# Designing a minibinder against a PilT domain protein

The target is a PilT protein domain protein from the Terrabacteria group.

Target sequence: MRLLIDTHAFLWFFSGDPKLSNTARILMEDIKCQKLISIATVWEIAIKQSKNKLTLALPIEDYIQQKVKLEDFELWPISLSHLFVISTLPFHHNDPFDRLLIAQTIVEGVSILSRDLAFDSYNIQRIWN

Starting binder: MSRREFSKEELEELLRELEEALERGPEIGAAIIRARREIIRDVIDPDVKGYLKNDIPFGRFLLKQAIHDLRERLEEMQ

Here is the predicted structure of the unmutated complex.
């Protein structure tokens, strides 16, 4: 299974936050699961840190490199295909980071791991429970 | 907790135990983490302490994180 991890799920997994569902934690620990993280998630984390809305114990570069390596995450770039989908994506969700994750989910044909019910308004597979 | 004085030998023994647990299964790792809780709390990355604080089910991630942090600590002690 290929699984795109949203920003909250990524952070909650590594911090041991109980907001991460049991299903999500099992999937993120499953060695048969190909775990994908978008560069957009790294961008969102960087913005939150620059605004003092997020504190990491490591510099963001070291945090991302260490966590990605430890759990064999595949870091995905943003492509023009993803951006073209955004241009026609219905506004059931207004957050530009989440809209980019939705576009990547559609283009790449993957499932998304997210608590956000707004993703269910799109023709994509969301996993949480 | 503040950093405590743990001998290099104590940390090396814990590292070997955790490395073996990674191969044998998460149940063994959980027992080691519980038994060595004081060392683990001192060594482990603060960003993952929620696992201990919130009693999150132990998996191979926490084991791999502890192994990584122990190796880093041992390198600092050279």
């Amino acid at each position: 299974m290929r699984l795109l991890i949203d920003t909250h799920a990524f952070l909650w997994f590594f911090s041991g936050d109980p907001k991460l569902s049991n299903t999500a934690r099992i999937l993120m620990e499953d060695i048969k699961c190909q775990k994908l993280i978008s560069i957009a998630t790294v961008w969102e984390i960087a913005i939150k840190q620059s605004k003092n809305k997020l504190t990491l114990a490591l510099p963001i570069e070291d945090y991302i490199q260490q966590k990605v390596k430890l759990e064999d995450f595949e870091l995905w770039p943003i492509s023009l295909s993803h951006l073209f989908v955004i241009s026609t994506l219905p506004f059931h969700h207004n957050d530009p980071f989440d809209r980019l994750l939705i576009a990547q989910t559609i283009v790449e044909g993957v499932s998304i791991l997210s608590r956000d019910l707004a993703f269910d308004s799109y023709n994509i597979q969301r996993i949480w429970n | 907790m503040s950093r405590r004085e743990f001998s290099k030998e104590e940390l090396e023994e814990l590292l070997r135990e955790l490395e073996e647990a990674l191969e044998r299964g998460p149940e063994i790792g959980a027992a080691i983490i519980r038994a060595r809780r004081e060392i683990i709390r001192d060594v482990i990355d603060p960003d993952v302490k929620g696992y201990l604080k919130n009693d999150i089910p132990f998996g191979r991630f926490l084991l791999k994180q502890a192994i990584h942090d122990l190796r880093e600590r041992l390198e600092e002690m050279q």

Every structure and outcome here comes from computational prediction, and none from an assay.

## Helix 3 and the approach to helix 4

Q: The first mutation is Y51F. In binder helix 3, Y51 rests against target S15 and G16 and hydrogen-bonds to target R25 and the F13 backbone. Is this variant predicted to be at least as good as the parent sequence, meaning the best design so far?

A: No, it falls short, so the parent sequence stays. Phenylalanine keeps the packing but loses both hydrogen bonds, which suggests that the tyrosine hydroxyl helps secure the ring here.

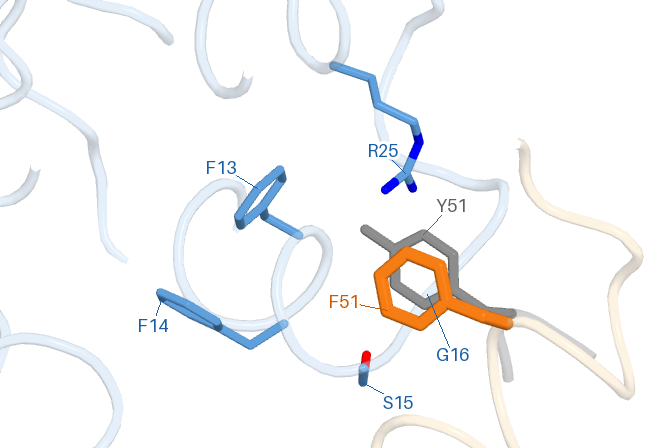
Y51F beside target F13, S15, G16 and R25, with the old side chain gray, the new one orange and target residues blue. Each close-up shows one of several predicted models, with close polar atoms joined by dashes; a bond that most other predictions lack is treated as absent in the text.

Q: Binder D47, also in helix 3, lies against target L56 and A57 and hydrogen-bonds to the latter's backbone. Does the D47W variant lose predicted affinity?

A: Yes, predicted affinity is lost. Tryptophan gives up those contacts and only grazes target F14 and S15. A compact carboxylate probably suits this exposed stretch of backbone better than a bulky ring does.

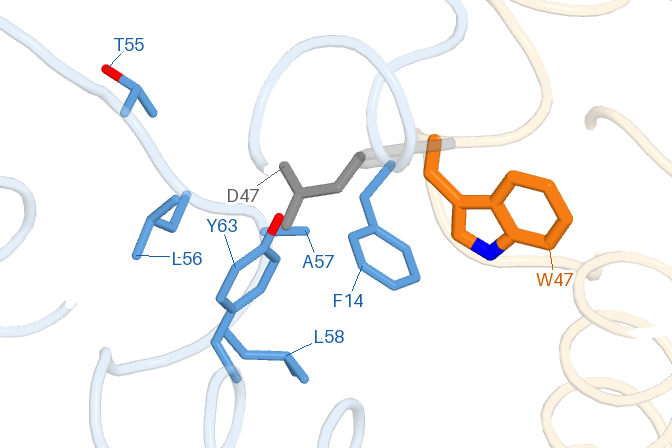
D47W with target F14, L56, A57 and L58.

Q: Consider Y51F+G59H+F61Q. Binder Y51 bonds to target F13 and R25, loop residue G59 brushes target E29, and F61 in helix 4 nestles against target F13, F14 and E71. Is predicted binding better, or not?

A: It is far worse. The binder can no longer be placed reliably, so its new contacts are unknown. Removing an aromatic ring from a hydrophobic patch may compound the cost of Y51F, but the effects cannot be separated.

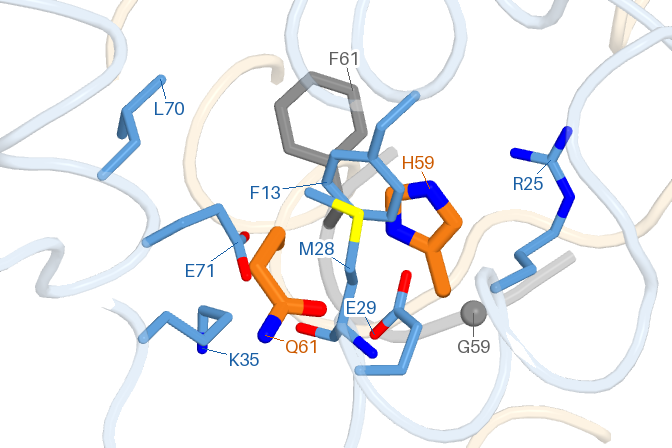
F61Q and G59H near target F13, E29 and E71, with the variant laid onto the earlier design's pose.

## Along helix 4

Q: Binder K64 leans on target L70, hydrogen-bonds to its backbone and forms a salt bridge with target E71. Is K64A expected to bind at least as well as the parent sequence?

A: No, it does worse. Alanine makes no lasting contact, presumably because it lacks both reach and charge. A new salt bridge between binder R60 and target D72 does not make up the difference.

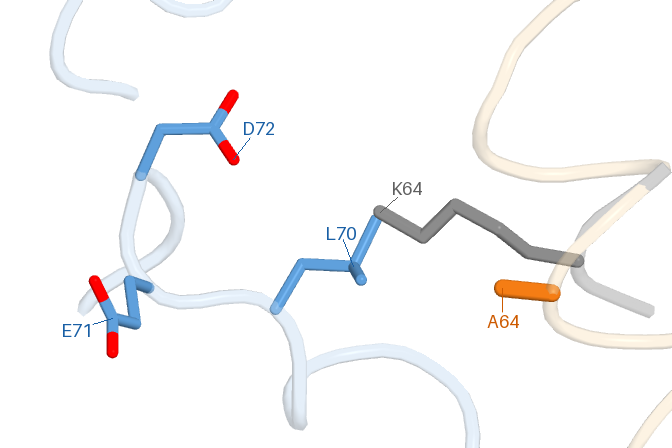
K64A with target L70, E71 and D72.

Q: K64R replaces the same lysine, which engages target L70 and E71, with another positive residue. Does this variant lose predicted affinity?

A: Yes, it does. Arginine retains both interactions with target L70 but not the salt bridge. Both replacements lose that pairing with target E71, so the placement of the charge probably matters as well as its sign.

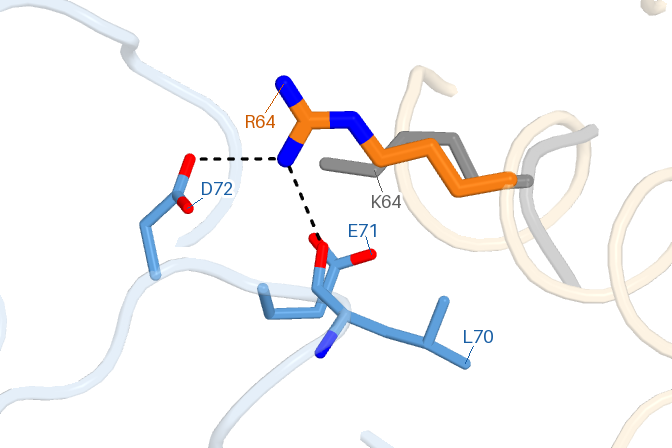
K64R with target L70, E71 and D72.

Q: Binder loop residue D45 forms a salt bridge with target K67, F61 sits against target F13, F14 and E71, and H68 meets target Q66. Is modelled binding better after D45E+F61Y+H68F?

A: Better, yes, and this becomes the parent sequence. Y61 keeps the ring's contacts and adds a hydrogen bond to target K67. F68 reaches target L70 as well as Q66, while E45 has no stable partner. The added hydroxyl and greasier ring plausibly help, though none of these mutations is tested alone.

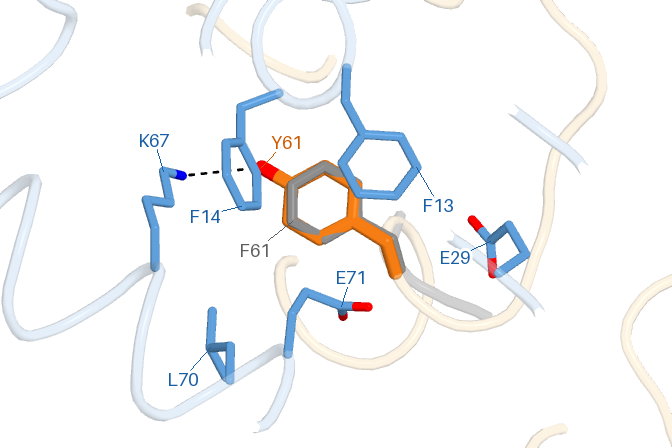
F61Y among target F13, F14, K67 and E71.

## Helix 3 and its flanking loops

Q: Binder D47 now touches target F14 and pairs with target K67. N54 contacts target G16 and P18, and loop residue I56 covers those two and target R25. Is D47Y+N54I+I56S predicted to hold its own against the parent sequence?

A: No, it falls far short, and no trustworthy binding arrangement emerges. Giving up a charge, a hydrogen-bonding amide and a hydrophobic side chain together may remove too much support, but no single mutation can be blamed.

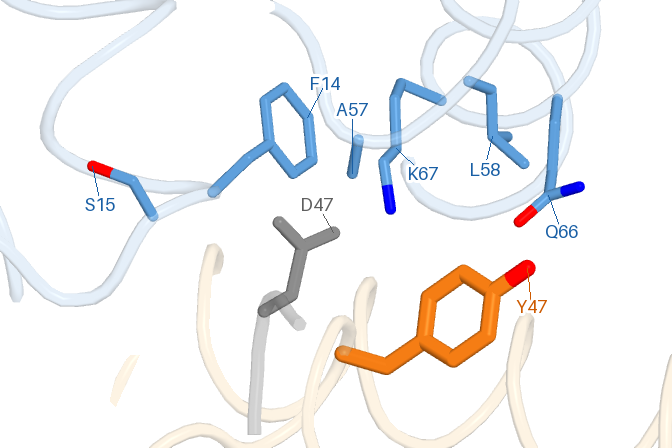
D47Y near target F14, A57 and K67, with the variant laid onto the earlier design's pose.

Q: Binder P46 rests on target A57, I56 on target G16, P18 and R25, and F68 on target Q66 and L70. Does P46I+I56L+F68I lose computed affinity?

A: Yes, the computed loss is large. I46 only skims target Q66 and K67, L56 misses target P18, and I68 has no lasting contact. Binder D47 also loses its salt bridge. All the new side chains are hydrophobic, so shape appears to count as well as greasiness.

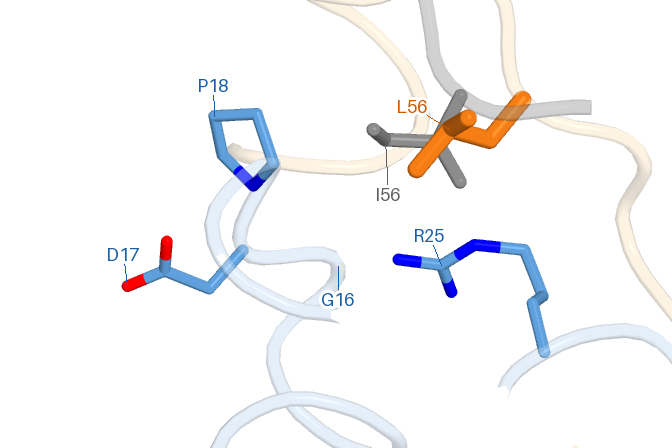
I56L with target G16, P18 and R25.

Q: Binder V48, in helix 3, has no steady contact with the target. Is predicted binding better after V48A, or not?

A: Far better, and V48A is carried forward. Alanine itself only brushes target F14 and S15, but neighboring D47 leaves target F14 and K67 and returns to target L56 and A57, regaining its backbone hydrogen bond. The smaller, helix-friendly residue probably lets helix 3 settle more comfortably.

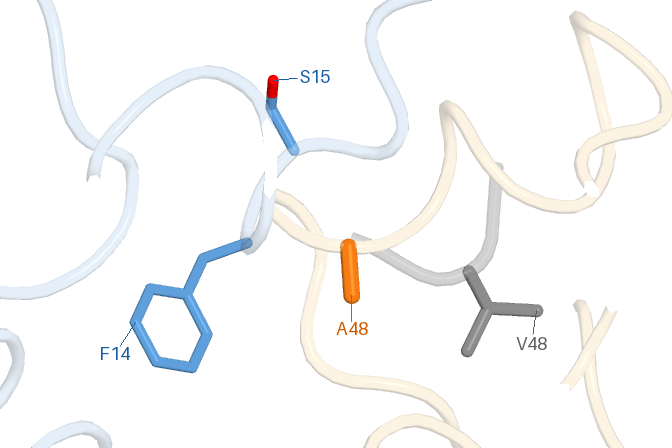
V48A beside target F14 and S15.

Q: Binder E45 now contacts target L58 and pairs with target K67. Y51 still bonds to target F13 and R25, and K64 to target L70 and E71. Is E45D+Y51W+K64V expected to clear the bar set by the parent sequence?

A: No, it comes out worse. D45 keeps the salt bridge but not the packing. W51 still bonds to the target F13 backbone but merely lies against target R25, and V64 retains only packing with target L70. The missing polar interactions are a likely cause, consistent with Y51F, K64A and K64R.

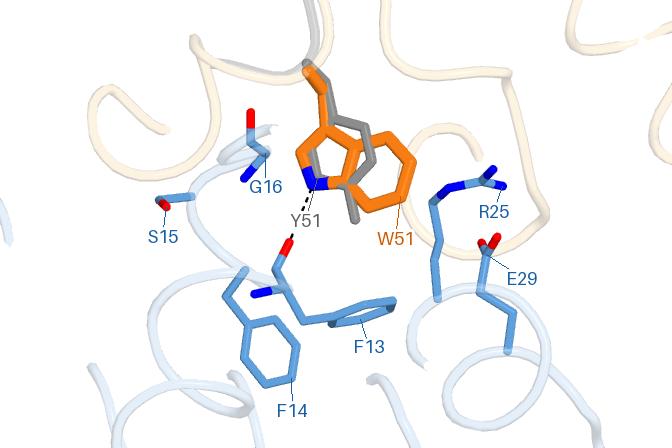
Y51W with target F13, G16 and R25.

Q: Binder E27, in helix 2, has no target partner. A48 grazes target F14 and S15, and Y51 bonds to target F13 and R25. Does E27A+A48Q+Y51F lose predicted affinity?

A: Yes, by a wide margin. A27 stays out of contact, Q48 bonds to the target F14 backbone, and F51 loses the tyrosine's hydrogen bonds. Binder E45, P46 and D47 each lose a contact too. A larger residue at 48 may unseat the helix, adding to the penalty seen for Y51F alone.

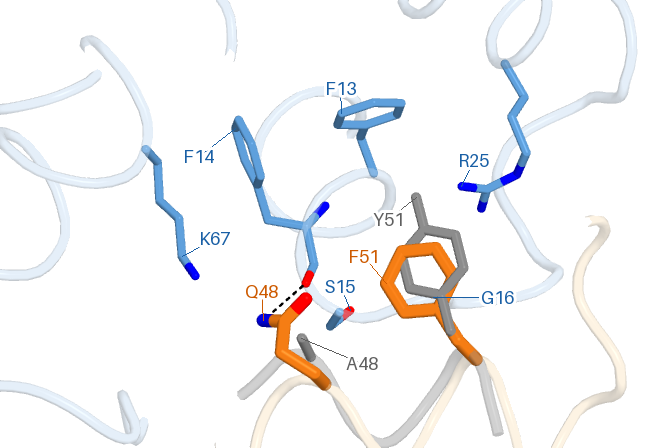
Y51F and A48Q near target F13, F14, S15 and R25.

## The interface rim and beyond

Q: Binder K49 lies in helix 3 without any stable target contact. Is modelled binding better after K49R?

A: It is essentially unchanged, and the parent sequence is kept. Arginine also finds no partner, so this charge-preserving swap probably alters little that the target encounters.

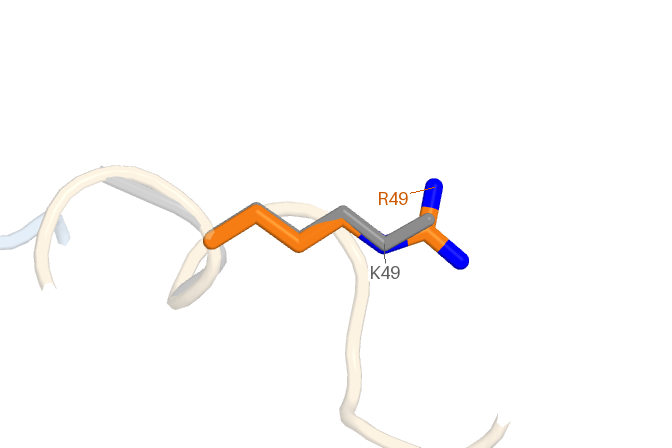
K49R, with no target residue close enough to be drawn.

Q: Binder F68, in helix 4, currently rests against target Q66 alone. Is F68N predicted to be at least as good as the parent sequence?

A: No, it is far worse. Asparagine makes no steady contact, binder K64 lets go of target L70, and Y61 leaves target E71, although R60 gains polar contacts. The ring may help seat helix 4, making it more valuable than its own modest contact suggests.

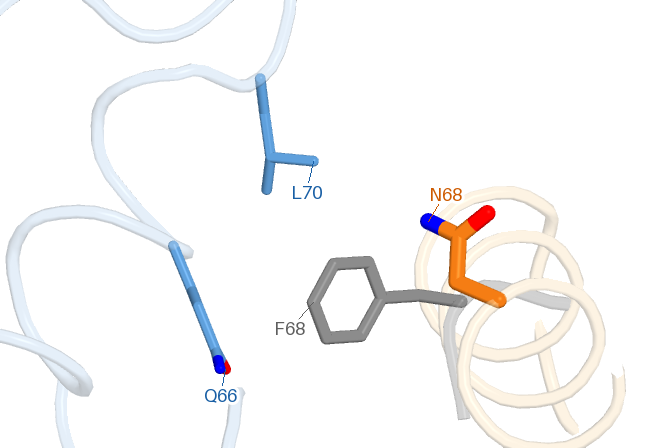
F68N with target Q66 and L70.

Q: Binder S2 sits in a loop at the start of the chain and does not engage the target. Does S2E lose computed affinity?

A: No, computed affinity is roughly preserved, but the mutation is not adopted. Glutamate also stays out of contact, which likely explains the indifference.

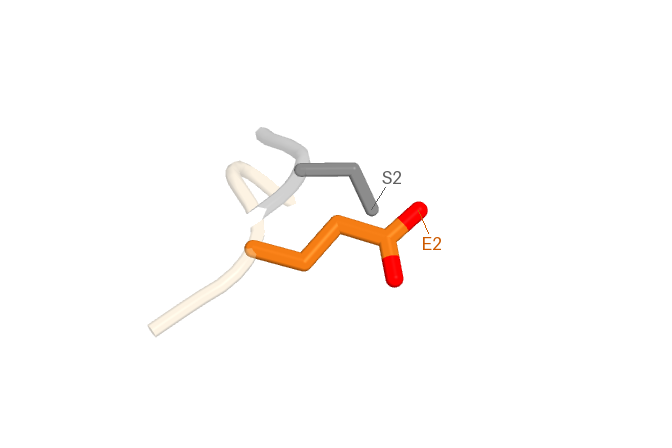
S2E, with no target residue near enough to appear.

Q: Binder R41 in helix 2, K49 in helix 3 and F58 in the following loop all lack steady target contacts. Is predicted binding better after R41E+K49R+F58P, or not?

A: Better, yes, and all three mutations join the parent sequence. None of the new residues engages the target, so contacts do not explain the gain. K49R was neutral alone; altered charge or a stiffer loop might contribute, but that is conjecture.

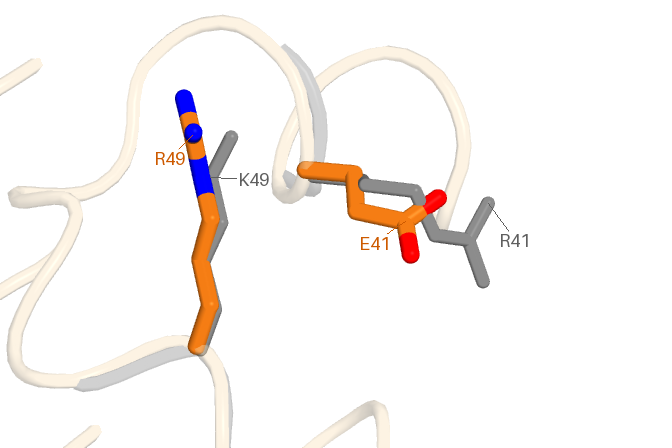
K49R and R41E, with no target residue close enough to be drawn.

Q: Binder N54 hydrogen-bonds to the target G16 backbone and lies against target P18. G59 grazes target E29, and F68 meets target Q66. Is N54Q+G59I+F68Q expected to match or beat the parent sequence?

A: No, it falls far short. Q54 keeps the hydrogen bond but loses target P18, the I59 backbone bonds to target E29, and Q68 still touches target Q66. Binder P58 and R60 gain packing while E45, P46 and D47 lose some, suggesting an unfavorable shift that cannot be assigned to one mutation.

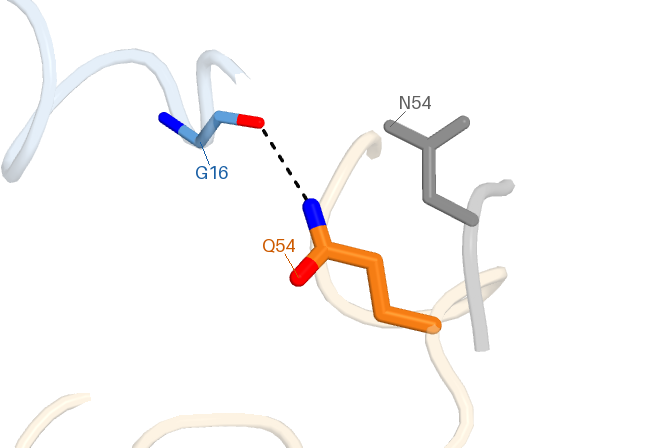
N54Q beside target G16, with the old binder laid onto the new pose.

## What the target wants

The best design carries R41E+D45E+V48A+K49R+F58P+F61Y+H68F. It is predicted to bind far better than the start, with a confidently modelled interface.

Final binder: MSRREFSKEELEELLRELEEALERGPEIGAAIIRARREIIEDVIEPDARGYLKNDIPPGRYLLKQAIFDLRERLEEMQ

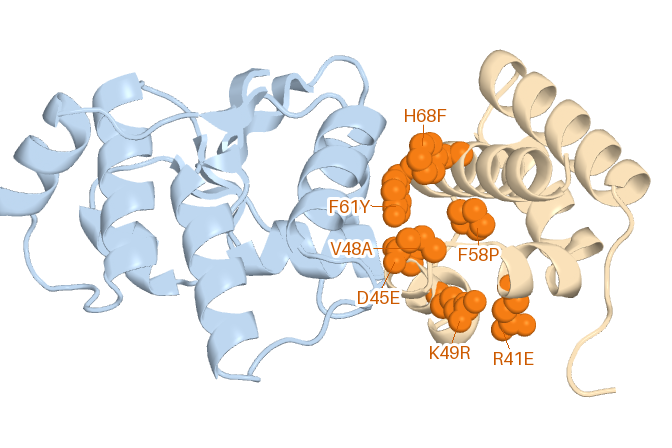
The whole final complex, with the target pale blue, the binder pale orange and side chains that differ from the start as orange spheres.

Around binder helix 3, the predictions favor aspartate at 47 to bond with the backbone of target A57 and L58, a small alanine at 48, and tyrosine at 51 to link target F13 and R25. E45, P46, N54 and I56 supply flanking contacts, though these positions were only changed in combinations.

On helix 4, they favor tyrosine at 61 against target F13 and F14, lysine at 64 paired with target E71, and phenylalanine at 68 against target Q66. Binder R60 and Q65 also make contacts but were never varied.

The predictions argue against a bulky ring at 47, larger residues at 48, losing the hydroxyl at 51, replacing lysine at 64 even with arginine, and removing the ring at 68. They also favor exploring positions without direct contacts, which may influence how the contacting residues sit.